# Mutating a minibinder against an AlpA family phage regulatory protein

Our target is an AlpA family phage regulatory protein from Acetobacter.

Target sequence: MSKADGQTGKQRPTMPDWPRIMRREKAAQYLDISPSLLDREVASGRLPKPVQLTPTVRGWVRDDLDAMIDDLKNPMDPASDWI

Starting binder: SSEEEREEARESEELAREYERKADELLREVREVGRRVRDPEIREKLLRVYEKNRELFERKVERFREPRFVRRRALLLEEFERAVREAIERVRRQ

The predicted pose of the binder on its target:
């Protein structure tokens, strides 16, 4: 019946945590957006800049992405319930 | 790099000075509009909207205080201003 979905096509571990540091393609996957949209949102400041991990490697800190997403849940509100 | 970090620090200092100027400017506008409003309840609600948004703005800026978030803090200031100015406009239309 149902368990075959997780084990029929390929072996999957339990849903693992996403890495604490993600390169461009994985960061976009984590947010479920295109890499191009990720780049634009970073340029605008709505998403965090990646950090320099080595002289040649940059990545997004998962906690930074999570914090900025959580912030979207509590926007500033010009009128609340009455204006 | 250390040059990028220095630039972010300079931006953070400039932005911190801008916070107070903008918050004072918006409060003055809220009070100006409030003086023209005949219904004191609407005046008090407008002030409360300003206070709620300022408090939320300050909490968010604190959460994102590290230099690497300076662009985010700049956007938060713009959002704060936009929310307060929209509230003012809604009151003016009433």
């Amino acid at each position: 019946m149902s368990k075959a979905d997780g084990q029929t096509g390929k072996q999957r571990p339990t849903m693992p945590d996403w890495p604490r540091i993600m390169r461009r393609e994985k960061a976009a996957q984590y947010l479920d957006i295109s890499p191009s949209l990720l780049d634009r949102e970073v340029a605008s400041g709505r998403l965090p800049k990646p950090v320099q991990l080595t002289p040649t490697v940059r990545g997004w800190v998962r906690d930074d992405l999570d914090a900025m997403i959580d912030d979207l849940k509590n926007p500033m509100d010009p009128a609340s319930d009455w204006i | 790099s250390s040059e990028e970090e220095r630039e972010e620090a300079r931006e953070s200092e400039e932005l911190a000075r801008e916070y107070e100027r903008k918050a004072d400017e918006l409060l003055r506008e809220v009070r100006e509009v409030g003086r023209r409003v005949r219904d004191p309840e609407i005046r008090e609600k407008l002030l409360r909207v300003y206070e709620k948004n300022r408090e939320l703005f300050e909490r968010k800026v604190e959460r994102f205080r590290e230099p690497r978030f300076v662009r985010r803090r700049a956007l938060l200031l713009e959002e704060f201003e936009r929310a307060v100015r929209e509230a003012i406009e809604r009151v003016r239309r009433q």

Every structure and binding effect here is predicted by computation, and none is measured.

## Glu4→Gln + Ala87→Arg + Arg90→Lys

We begin with Glu4, in the binder's first helix, which forms a salt bridge with target Lys49. In the third helix, Ala87 rests on target Pro78, and Arg90 on Ala79 and Ile83.

Honestly, this mutant looks like a step backward in predicted binding. Arg87 gains a hydrogen bond to the target's Pro78 backbone, but Gln4 loses the salt bridge and Lys90 has no lasting contact. Those losses may outweigh the gain.

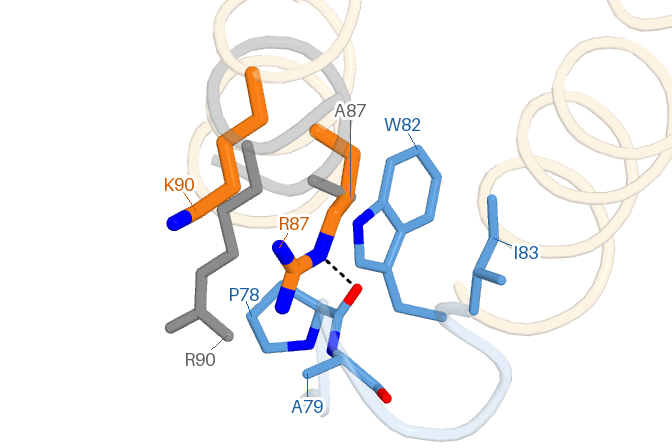
Ala87→Arg and Arg90→Lys near target Pro78, Ala79, Trp82 and Ile83, with old side chains gray, new ones orange and target residues blue. In every panel, a dashed line is a polar contact in that particular model; the text goes by what most predictions agree on, which may be fewer bonds.

## Ala83→Leu

The binder's Ala83, in the third helix, sits against target Pro78.

Against the working design, still our starting sequence, leucine loses on predicted binding. The mutant cannot be placed reliably, so we can only suspect that leucine crowds a tight spot.

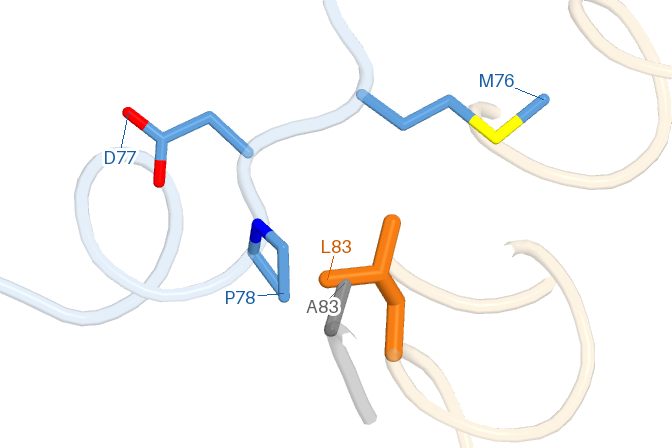
Ala83→Leu beside target Met76, Asp77 and Pro78.

## Lys60→Arg + Arg68→Glu + Arg72→Val

Second-helix Lys60 hydrogen-bonds to the backbone of target Asp71 and Asn74. It and third-helix Arg72 both form salt bridges with Asp71, and Arg72 also touches Met68. In the binder's loop, Arg68 pairs with target Asp64.

Relative to the working design, these mutations make a far poorer predicted binder, with no trustworthy bound structure. Stripping positive charge from an acidic surface is a plausible cause.

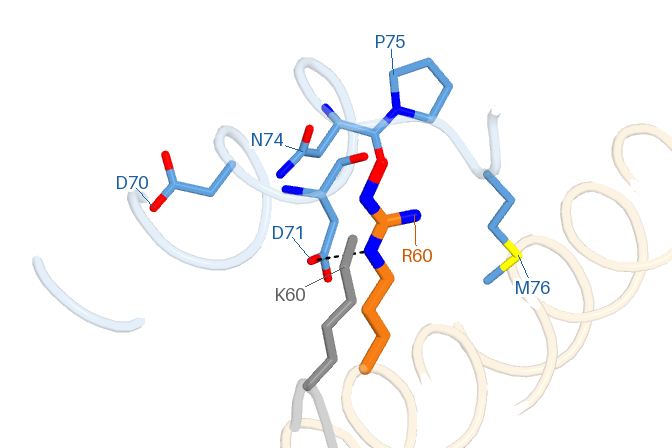
Lys60→Arg near target Asp70, Asp71, Asn74, Pro75 and Met76.

## Lys45→Glu + Arg72→Ala

Lys45, in the second helix, lies against target Trp82, while Arg72 spans target Met68 and Asp71.

This one looks like a setback for modelled binding. Glu45 keeps Trp82 and hydrogen-bonds to target Ser80, but Ala72 only grazes the target. Losing the long side chain at 72 may be the greater cost, although the pair cannot tell us.

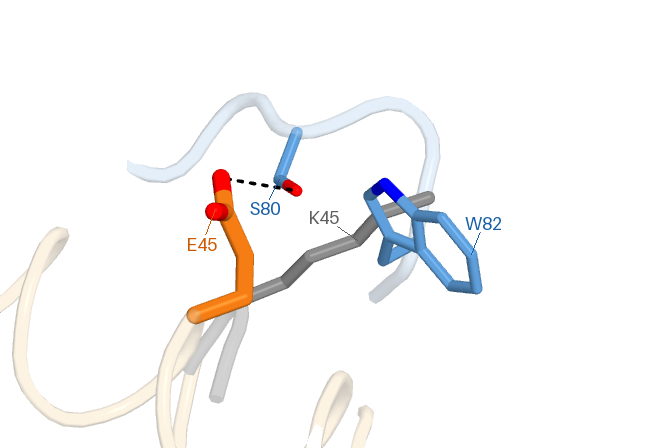
Lys45→Glu beside target Ser80 and Trp82.

## Lys52→Ser

Second-helix Lys52 just brushes target Ser80.

Serine versus the working design is about a tie in predicted binding, and we keep lysine. Ser52 makes no steady contact and a few interactions elsewhere drop away, so this position seems to contribute little here.

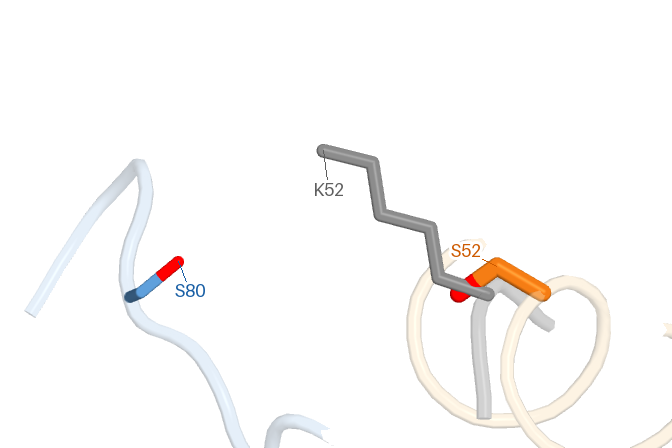
Lys52→Ser near target Ser80.

## Arg72→Tyr

Now Arg72 changes alone, putting at stake its packing on target Met68 and its salt bridge with Asp71.

Tyrosine makes this a better predicted binder, and the mutant becomes our working design. Tyr72 lies against both target residues and hydrogen-bonds to Asp71. A ring tipped with a hydroxyl probably suits a methionine next to a carboxylate, so positive charge appears dispensable here.

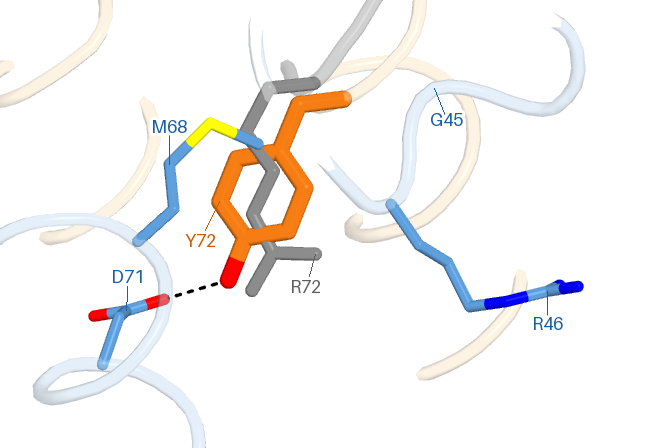
Arg72→Tyr among target Gly45, Arg46, Met68 and Asp71.

## Lys45→Phe + Tyr72→Leu + Val91→Trp

Lys45 and third-helix Val91 both touch target Trp82, and our new Tyr72 engages Met68 and Asp71.

Honestly, the prediction looks like a big step backward, and no dependable binding arrangement emerges. Leucine cannot supply tyrosine's hydrogen bond, and the added rings might crowd Trp82, but we cannot separate these effects.

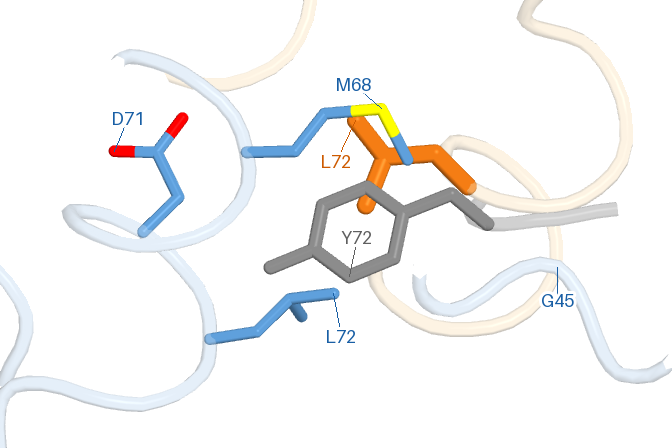
Tyr72→Leu near target Gly45, Met68, Asp71 and Leu72.

## Lys45→Tyr + Glu79→Ala + Arg90→Ser

Lys45 rests on target Trp82. Third-helix Glu79 lies against target Met76 and hydrogen-bonds to its backbone, while Arg90 now only skims Pro78 and Ala79.

In computed binding, the working design wins by a wide margin. The binder shifts, Tyr45 and Ser90 find no steady partners, and Ala79 meets target Trp82 instead. Binder Asn53 also loses its bond to the target's Asp77 backbone. Glu79 may help hold this target loop in register.

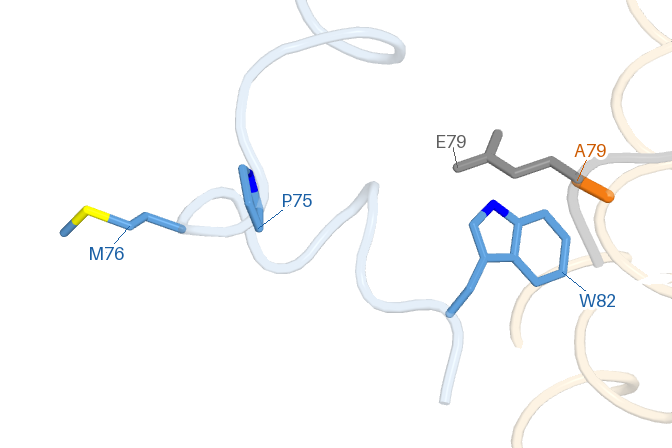
Glu79→Ala with target Pro75, Met76 and Trp82.

## Lys52→Trp + Phe64→Met + Ala87→Leu

In the working design, Lys52 pairs with target Asp81, and Ala87 lightly touches Pro78. Phe64, in the binder's loop, covers target Ala67, Met68 and Asp71.

These mutations leave us with a poorer predicted binder. Trp52 settles against target Met76 and Asp77, and Leu87 adds little. Met64 no longer reaches Asp71, and binder Lys60 loses its salt bridge there. A looser hold on that aspartate may be responsible.

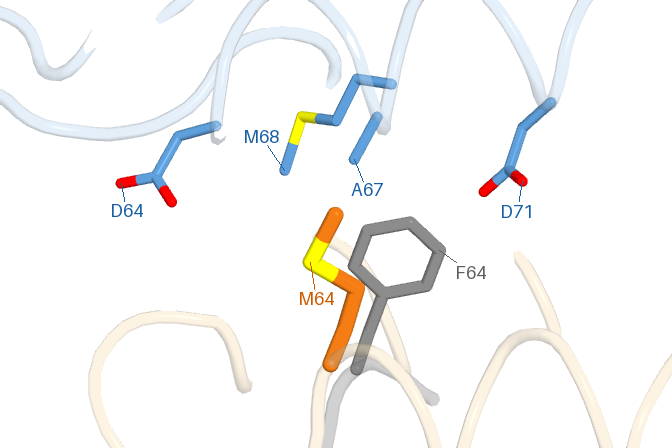
Phe64→Met near target Asp64, Ala67, Met68 and Asp71.

## Tyr72→Val

Tyr72 covers target Met68 and Asp71 and hydrogen-bonds to the latter.

Valine looks like a step backward for predicted binding. It keeps Met68 but loses Asp71, and binder Leu76 comes off target Met76. With only one mutation, we can more safely infer that reach and a polar tip matter here.

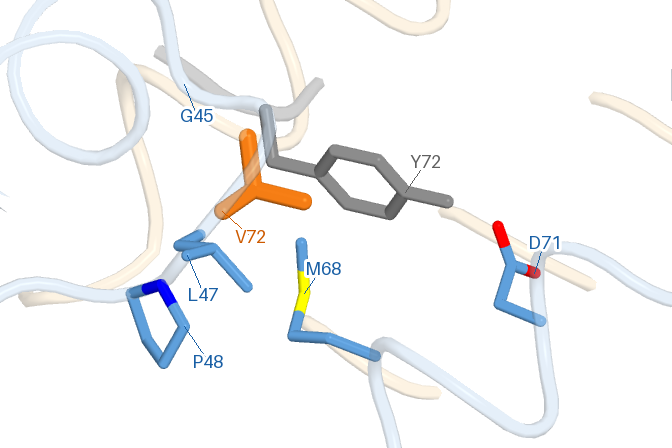
Tyr72→Val among target Gly45, Leu47, Pro48, Met68 and Asp71.

## Asn53→His + Arg68→Lys + Phe69→Ile

Second-helix Asn53 hydrogen-bonds to the backbone of target Asp77. In the binder's loop, Arg68 pairs with target Asp64, and Phe69 leans on Asp64 and Met68.

On predicted binding, the advantage goes heavily to the working design. The mutant's placement is too uncertain to read contacts from. Perhaps these sites need particular shapes, since preserving the charge at 68 and the hydrophobicity at 69 does not save this combination.

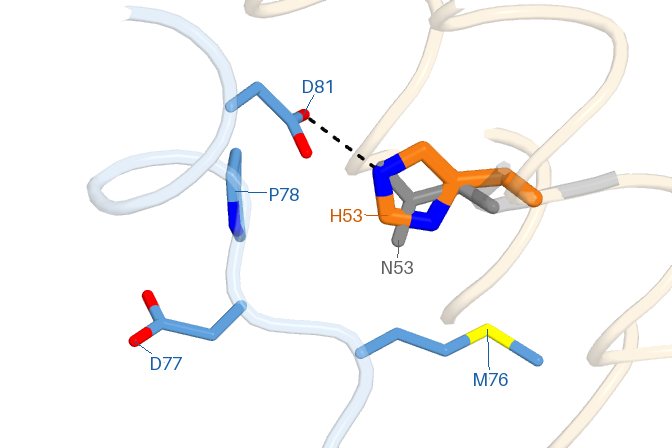
Asn53→His near target Met76, Asp77, Pro78 and Asp81.

## Arg63→His + Arg68→Trp + Ala83→Asn

Second-helix Arg63 makes glancing contact with target Asp71, Arg68 pairs with Asp64, and Ala83 nestles against Met76 and Pro78.

Relative to the working design, this mutant is expected to bind much more poorly. Trp68 hydrogen-bonds to target Asp64 and the Lys49 backbone, but the salt bridge is gone, and His63 and Asn83 hardly engage. Target Lys49 also loses binder Glu4 and sits near the like charge of binder Arg71. Poorer charge pairing and a poorer fit at 83 may both contribute.

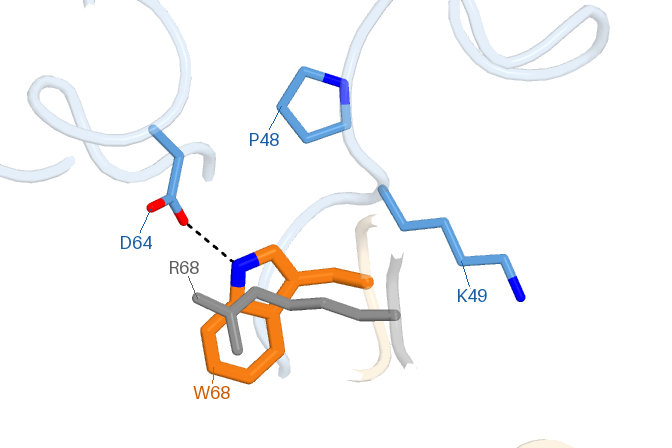
Arg68→Trp with target Pro48, Lys49 and Asp64.

## Phe69→His + Arg90→Lys

Phe69 sits against target Asp64 and Met68, while Arg90 grazes Pro78 and Ala79.

Honestly, this looks like a decline in modelled binding. Lys90 reaches target Ile83, but His69 leaves Met68 and only brushes Pro48 and Asp64. The smaller, more polar ring probably covers this patch less well, though either mutation could matter.

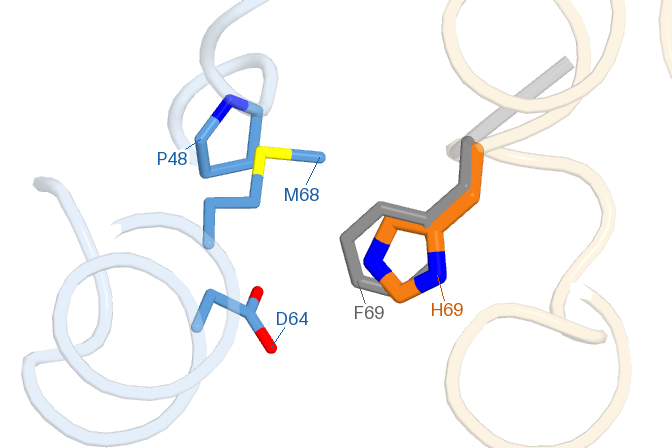
Phe69→His near target Pro48, Asp64 and Met68.

## Glu13→Arg + Phe64→Tyr

First-helix Glu13 has no steady target contact. Phe64 lies across target Ala67, Met68 and Asp71.

Here the predicted advantage goes to the mutant, and we carry both mutations forward. Tyr64 keeps the ring's packing and adds hydrogen bonds to Asp71 and the backbone of Ala67 and Met68, although binder Lys60 loses its salt bridge. Arg13 still has no partner, so the hydroxyl is the likelier explanation, but it is not tested alone.

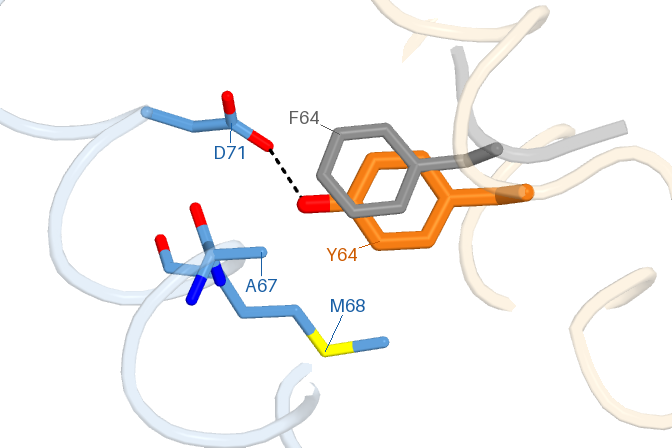
Phe64→Tyr against target Ala67, Met68 and Asp71.

## Arg31→Glu + Arg48→Glu + Arg71→Lys

Neither first-helix Arg31 nor second-helix Arg48 steadily touches the target. Third-helix Arg71 skims target Ala43 and Gly45.

Together these mutations make a better predicted binder, our new working design. Lys71 hydrogen-bonds to the Ala43 backbone, and binder Arg90 gains a hold on target Ile83. Lysine may fit better, but the glutamates, though making no steady contact, change the overall charge, so the credit stays unassigned.

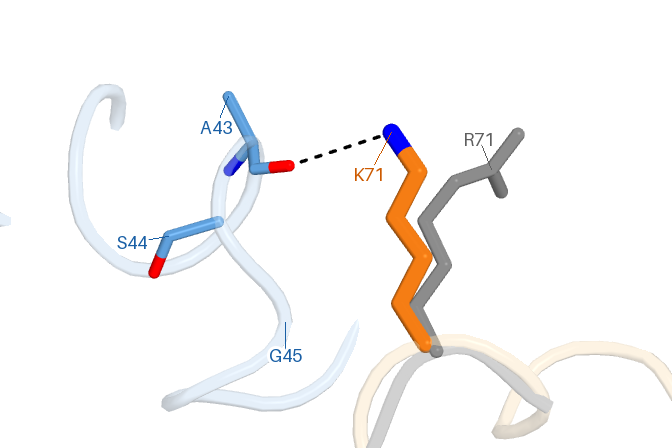
Arg71→Lys beside target Ala43, Ser44 and Gly45.

## Tyr72→Val

In this updated design, Tyr72 touches target Gly45 and Met68 and hydrogen-bonds to Asp71.

This time valine looks like a large step backward in predicted binding. Val72 retains only Met68, and binder Tyr64 loses its packing on Asp71. Binder Arg63 switches from target Asp64 to Asp71, apparently without compensating. Tyr72 may therefore also help position its neighbors.

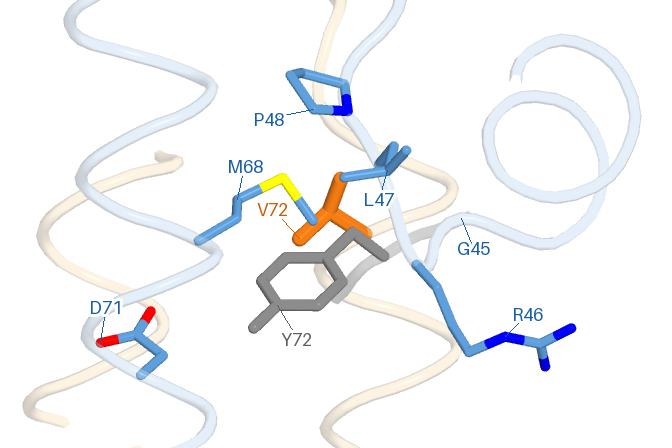
Tyr72→Val near target Gly45, Arg46, Leu47, Pro48, Met68 and Asp71.

## What this target wants from a binder

Our best design carries Glu13→Arg + Arg31→Glu + Arg48→Glu + Phe64→Tyr + Arg71→Lys + Arg72→Tyr. It is predicted to bind far better than the start, with a confidently modelled interface.

Final binder: SSEEEREEARESRELAREYERKADELLREVEEVGRRVRDPEIREKLLEVYEKNRELFERKVERYREPRFVKYRALLLEEFERAVREAIERVRRQ

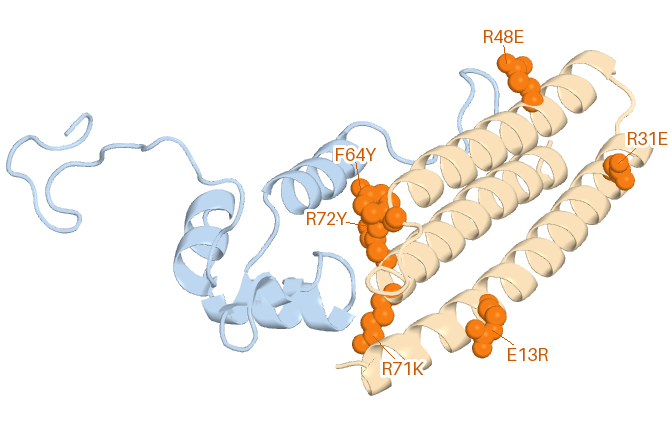
The final complex, with the target pale blue, the binder pale orange and the side chains that differ from the start as orange spheres.

The predictions favor rings that can also hydrogen-bond around target Met68 and Asp71: tyrosine at binder position 72, our clearest result, and probably at 64. Nearby, they favor keeping hydrophobic Phe69, with Arg63 and Arg68 facing target Asp64 and Lys60 reaching the Asp71 and Asn74 backbone. Binder Glu4 and Glu8 complement target Lys49.

Target Met76 is surrounded by the binder's hydrophobic Leu56, Phe57, Leu76 and Phe80, while small Ala83 and Ala87 accommodate Pro78. Binder Asn53, Lys71, Glu79 and Arg90 hydrogen-bond to the target's backbone. Many of these preferences rest only on contacts or combined mutations.

The predictions argue against short aliphatic side chains at 72 and anything larger than alanine tried at 83, and, more tentatively, against rings at 45 or losing the positive charge at 68.